A binder for this site has to satisfy mixed chemistry: exposed leucines and tyrosines lie among charged side chains and loops whose backbone offers hydrogen bonds. Covering the hydrophobic groups means taking water away from their polar neighbours. The target is a transporter associated domain-containing protein from Pontibacter populi, and the starting design is an 87-residue minibinder.

Target sequence: DEVDEPELVRRDDGSFLVSGSIEVRELNRELRQELIGRDPDNYATLAGFISYTFGKLPATGEKFTHNGYEMEIVDMDGLRIDKVLLKQISQ

Starting binder sequence: NEEEDLPENPEDERELRRFLEELLREAERNARNYSRPQINNIIMVLQMAALLKKSQRKRILRRTARDFADPAVNEVIRRILEFLERQ

A model of the two together, with the target as the first chain:
Amino acid sequence: DEVDEPELVRRDDGSFLVSGSIEVRELNRELRQELIGRDPDNYATLAGFISYTFGKLPATGEKFTHNGYEMEIVDMDGLRIDKVLLKQISQ
Amino acid sequence: NEEEDLPENPEDERELRRFLEELLREAERNARNYSRPQINNIIMVLQMAALLKKSQRKRILRRTARDFADPAVNEVIRRILEFLERQ
């Protein structure tokens, strides 16, 4: 059994590499803020939030801004979002 | 042997396409019962099933089902998974 991979890893430049599978409540807890408002009827994970917001198949390299963070899709597993890079926006 | 390119069975692919088209028509007939995001995500899941390689479909759809809390979207995923299990 491999060691559980962390769902959020802080990088040296202050950005976060985050699994698309991280639950929204856990992401908010890790960042100590309500980055993604809870919407229990629509999505449960970061990948779900992004897919729900896009309403279409996402692709690597797509970016958007939400609540002071830039979210960039950096890895896909098939057509599902696998990894997202979060960068806090200056100012 | 994850994600290896499995040979496609043309008849299975035609049956899947027909099933997905039926689900799409059903969603369109019931569109008034869904919000715009729900319709968009139902279409996205149908596209995902159609575009994924056979070897990836079940695994990726199961992961995708955990991403949504919406019963309408998850019911579509469930029906696709059930269809795939029966092939």

All structures are computed, and each reported effect rests on a model's assessment of the interface, not on measurement. Each round edits the working design, the best binder so far.

## Round 1: Q56R

Binder Q56, in helix 3, only grazes target G78. The Q56R variant is dropped, with far worse predicted binding. The arginine forms a salt bridge with target D77, so the contacts do not explain the loss.

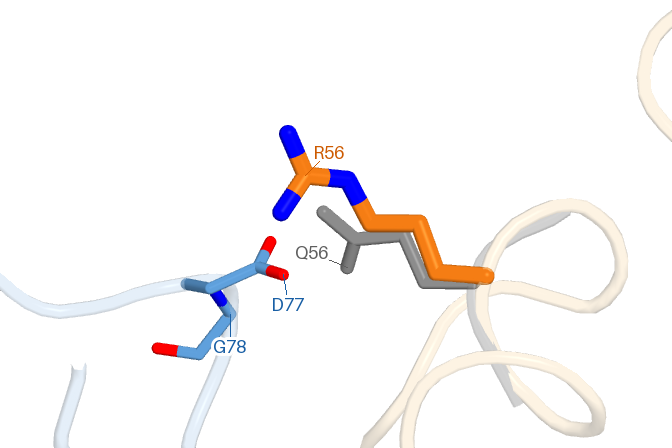
Q56R beside target D77 and G78, with the old side chain gray, the new one orange and target residues blue. Dashes in these pictures mark polar contacts in a single prediction; the text counts only contacts that most of the models share.

## Round 2: A69G

Binder A69, in the loop after helix 3, rests against target D41 and Y43 and forms a backbone hydrogen bond with target N42. The binder with A69G is predicted to underperform the working design by a wide margin. Glycine merely brushes target residues P40 through A44, probably because losing the methyl group removes packing and loosens the loop.

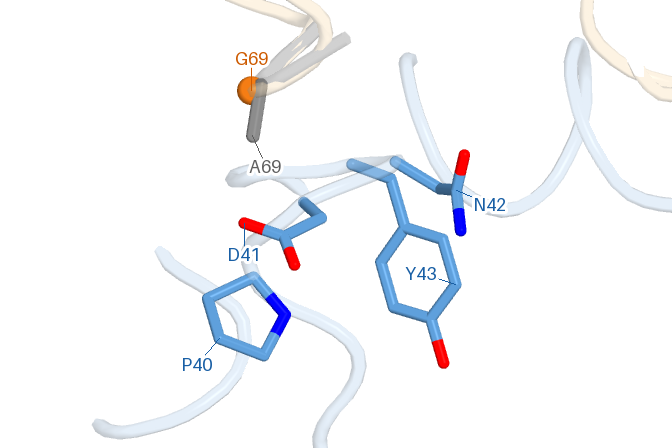
A69G beside target P40, D41, N42 and Y43.

## Round 3: N41W+R63N+T64W

Binder N41, in helix 2, lightly contacts target S51 and Y52. In helix 3, binder T64 grazes target R80, while binder R63 lies against R80, hydrogen-bonds to target S21 and forms salt bridges with target D77 and D82. The verdict on this variant is much worse predicted binding. The model cannot place it reliably; lost salt bridges or crowding by the tryptophans could be responsible.

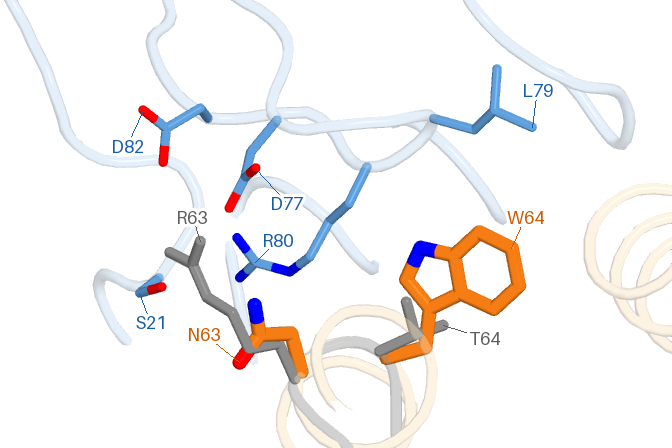
R63N and T64W overlaid on the earlier pose, with target S21, D77, R80 and D82.

## Round 4: L52Y+R63A+A69I

Binder L52, in the loop after helix 2, covers target G78 and L79. Binder R63 pairs with target D77 and D82, and binder A69 meets target D41 through Y43. According to the prediction, the variant binds far worse than the working design. Its pose is uncertain. Removing the charge at 63 may contribute, as may either larger side chain.

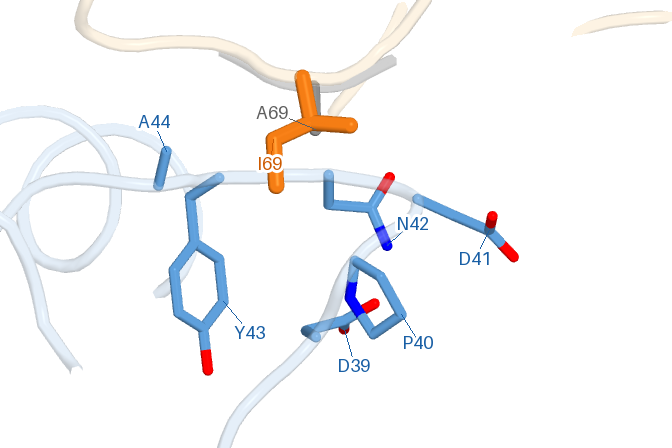
A69I beside the target loop from D39 to A44.

## Round 5: Q56Y+R63W+F68S

Binder Q56 skims target G78, binder R63 pairs with the target aspartates, and binder loop residue F68 leans on target S51. This variant is expected to show much weaker binding than the working design. No dependable arrangement emerges. Losing both a positive charge and an aromatic contact is a plausible cause, but the edits cannot be separated.

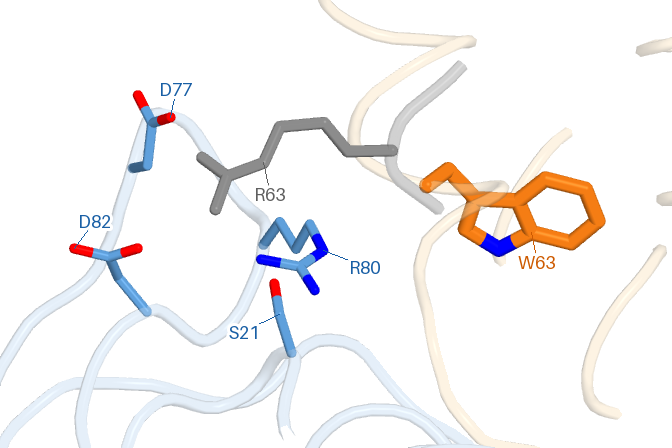
R63W overlaid on the earlier pose, with target S21, D77, R80 and D82.

## Round 6: F68K

This edit replaces only binder F68, the ring against target S51. The modelled complex holds together far less tightly than that of the working design. The variant has no well-defined position, which suggests that a flexible, charged side chain cannot stand in for the ring against the target helix.

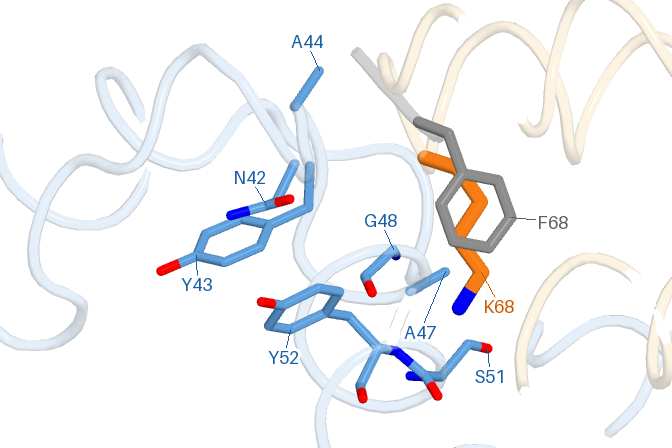
F68K overlaid on the earlier pose, with target Y43, G48, S51 and Y52.

## Round 7: I60Y

Binder I60, in helix 3, sits against target D77. The I60Y variant is discarded, as its computed binding is far worse. Its placement is unresolved; tyrosine may be too large for the space that isoleucine occupies.

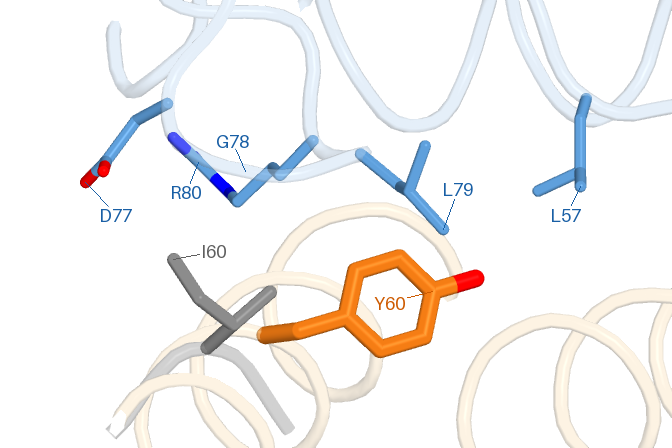
I60Y overlaid on the earlier pose, with target D77, G78, L79 and R80.

## Round 8: N40D

Binder N40, in helix 2, rests on target G55. The binder with N40D underperforms the working design in the prediction, though less severely than the preceding variants. The aspartate hardly reaches G55, binder R63 loses its salt bridge to target D82, and binder D67 loses its packing against target G48. A negative charge may be unwelcome on this acidic target and shift the binder.

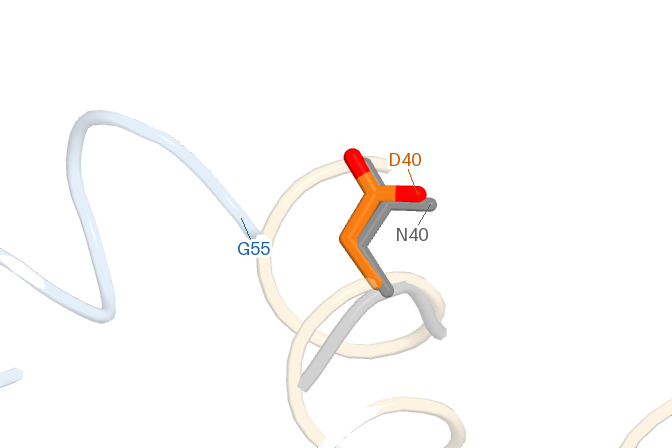
N40D beside target G55.

## Round 9: D67T

Binder D67, at the end of helix 3, hydrogen-bonds to target T45, pairs backbone to backbone with target A44, contacts target A47 and G48, and forms a salt bridge with target R80. The result for D67T is a large fall in predicted binding. No trustworthy pose remains, probably because threonine has neither the charge nor the shape to link T45 and R80.

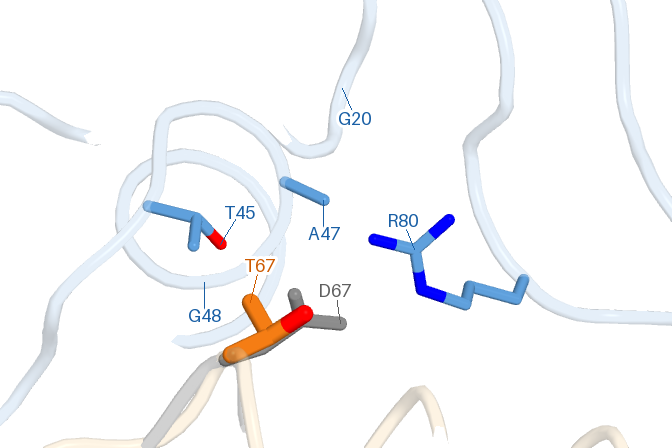
D67T overlaid on the earlier pose, with target T45, A47, G48 and R80.

## Round 10: R32G

Binder R32, in helix 1, makes no persistent contact with the target. According to the prediction, R32G binds about as well as the working design, which stays unchanged. Glycine also lacks a steady contact, consistent with a position outside the interface.

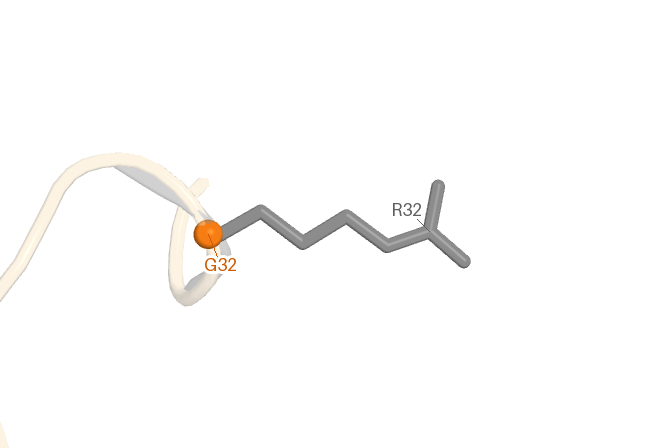
R32G, with no target residue near enough to draw.

## Round 11: L51F+Q56T+I60Q

Binder L51, in helix 2, lies against target L79, binder Q56 grazes target G78, and binder I60 contacts target D77. The variant is expected to bind far more weakly than the working design. The model settles on no clear complex. Given round 7, losing I60 is a reasonable suspect, although this round does not isolate it.

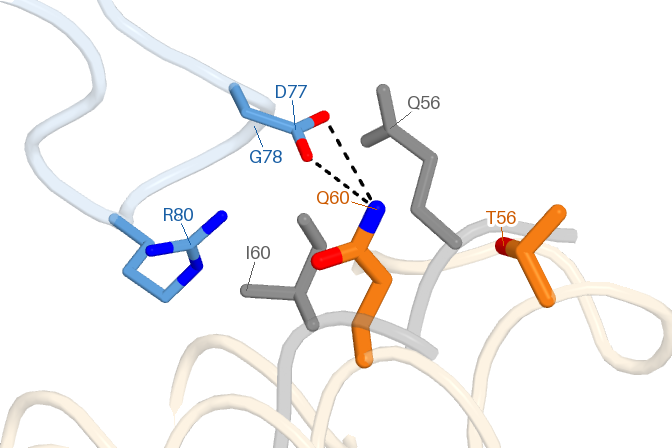
I60Q and Q56T beside target D77, G78 and R80.

## Round 12: A69T

Binder A69 contacts target D41 and Y43 and bonds to the backbone of target N42. The modelled A69T complex is tighter than that of the working design, and the edit is carried forward. Threonine keeps the N42 bond and adds a hydrogen bond to the Y43 backbone. Neighbouring binder D70 gains packing and a backbone bond with target N42, plus a hydrogen bond to target Y52. A small hydroxyl-bearing residue likely suits this exposed backbone, without glycine's flexibility or isoleucine's bulk.

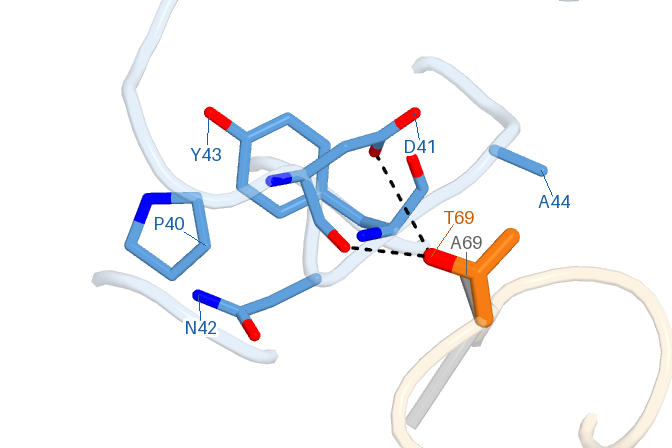
A69T beside the target loop from P40 to A44.

## Round 13: N41L+R63K+D70S

Binder N41 now contacts target Y52 and hydrogen-bonds to its backbone. Binder R63 engages target S21, D77, R80 and D82, and binder loop residue D70 engages target N42 and Y52. The variant is expected to show stronger binding and becomes the working design.

Binder L41 lies against target S51 and Y52. Binder K63 retains only the D77 salt bridge and R80 packing, and binder S70 just skims target D41 and N42. Elsewhere, binder M48 trades target L57 for R80, and binder F68 trades target Y52 for G48. Hydrophobic cover on Y52, or less negative charge near the acidic target loop, may outweigh the lost polar bonds, but no single edit can be credited.

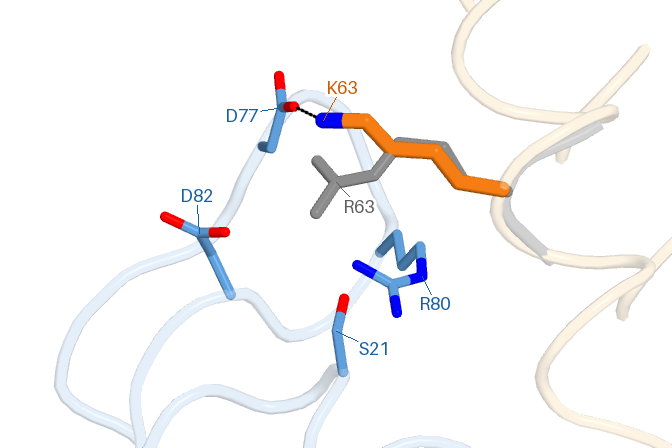
R63K beside target S21, D77, R80 and D82.

## Round 14: L51F

Binder L51 rests on target L79. The L51F variant brings no clear gain or loss in predicted binding and is not kept. The ring contacts target L57 instead, apparently exchanging one hydrophobic contact for a comparable one. This points to the other edits as the trouble in round 11, although the working design has since changed.

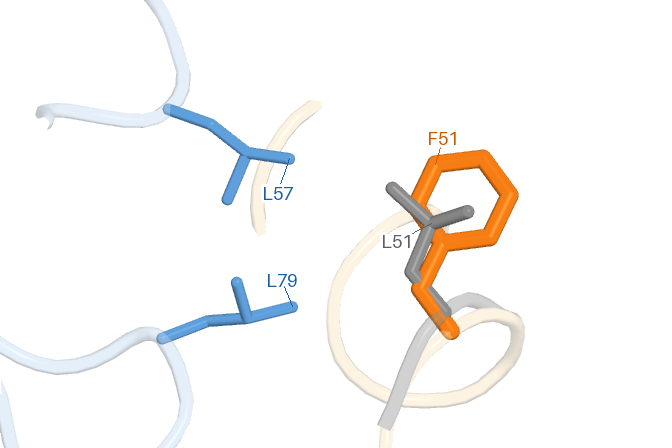
L51F beside target L57 and L79.

## Round 15: M48R+I60V+E75R

Binder M48, in helix 2, contacts target L79 and R80, and binder I60 meets target D77. Binder E75, in helix 4, has no lasting target contact. The binder with these edits is predicted to fall far short of the working design.

Binder R48 lies against target L57 and L79, binder V60 scarcely reaches target D77 and R80, and binder R75 still has no steady partner. Binder M44 loses its contact with target K56, and binder Q47 with target L57. A charge among leucines and a shorter side chain at 60 are both plausible causes.

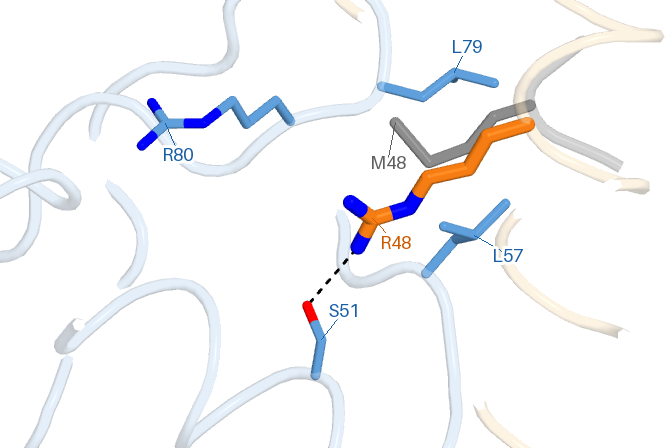
M48R beside target S51, L57, L79 and R80.

## Round 16: P37Y+D67N+S70Y

Binder P37, in helix 2, sits on target Y52. Binder D67 engages target A44, T45, G48 and R80, and binder S70 brushes target D41 and N42. The prediction here is much worse binding. The binding mode is undetermined. Asparagine resembles aspartate in shape but cannot form the salt bridge, which may matter, and either tyrosine could add crowding.

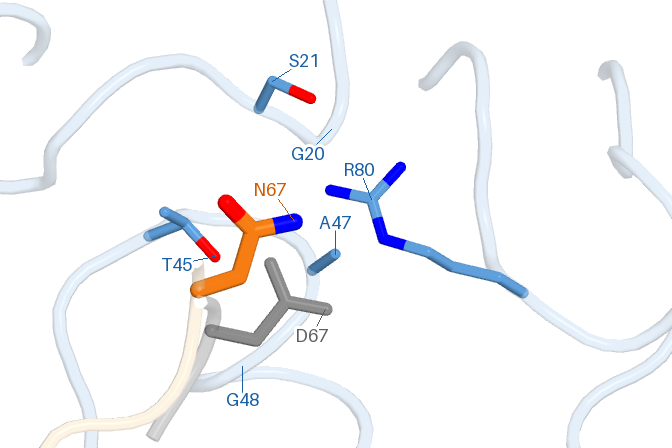
D67N overlaid on the earlier pose, with target T45, A47, G48 and R80.

## Round 17: P37I+D67S+F68M

Binder P37 contacts target Y52, binder D67 links target T45 and R80, and binder F68 now fits against target Y43, G48 and S51. According to the prediction, the variant binds far worse than the working design. It cannot be positioned with confidence. Single edits at 67 and 68 are each damaging in earlier rounds, making these likely contributors, while the effect of P37I is unknown.

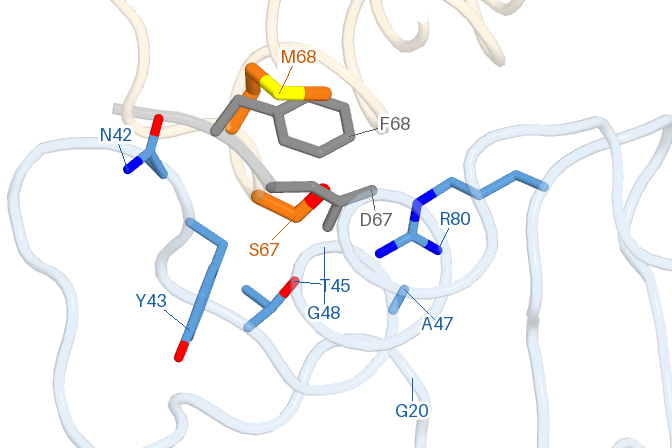
D67S and F68M overlaid on the earlier pose, with target Y43, T45, G48 and R80.

## Round 18: F68D

Binder F68 covers target Y43, G48 and S51. The computed F68D complex is much less tight than that of the working design. As with lysine, no reliable pose results. That both charges fare badly suggests a need for a large nonpolar group here.

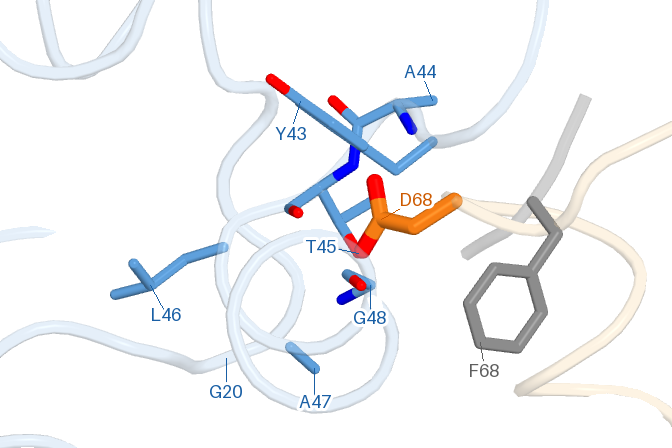
F68D overlaid on the earlier pose, with target Y43, A44, T45 and G48.

## The resulting design and what the target favors

The best design is the round 13 variant, which carries N41L+R63K+A69T+D70S relative to the start. Its predicted binding is far better than that of the starting design, and its interface is modelled with confidence.

Final binder sequence: NEEEDLPENPEDERELRRFLEELLREAERNARNYSRPQINLIIMVLQMAALLKKSQRKRILRKTARDFTSPAVNEVIRRILEFLERQ

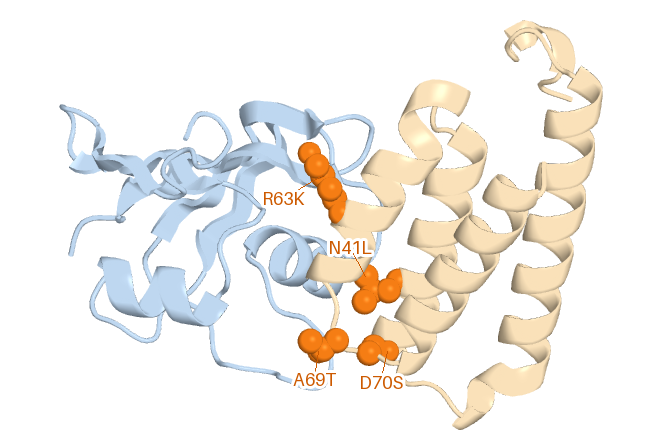
The whole final complex, with the target pale blue, the binder pale orange and side chains that differ from the start as orange spheres.

The predictions favor a closely fitted segment at binder positions 67 to 69. Aspartate at 67 links target T45 and R80, and phenylalanine at 68 covers target Y43, G48 and S51. Threonine at 69 hydrogen-bonds to the backbone of target P40, N42 and Y43 in the final model, and it is the only improvement traced to a single edit.

Along helix 3, the favored design presents positive charges, binder R59 and K63, to target D77, with a medium-sized aliphatic residue, I60, beside them. Arginine and lysine both appear acceptable at 63. Neutral replacements fare badly, although they occur only alongside other edits.

Helix 2 and the following loop supply a mostly hydrophobic face. Binder P37 and L41 cover target Y52, binder M44 and Q47 meet target L57, and binder M48, L51 and L52 gather around target L79. Position 51 also accepts phenylalanine.

The predictions argue against charge at binder position 68, threonine at 67, glycine at 69, tyrosine at 60 and aspartate at 40. They also disfavor arginine at 56 despite its new salt bridge, so an added contact alone is no assurance of better predicted binding.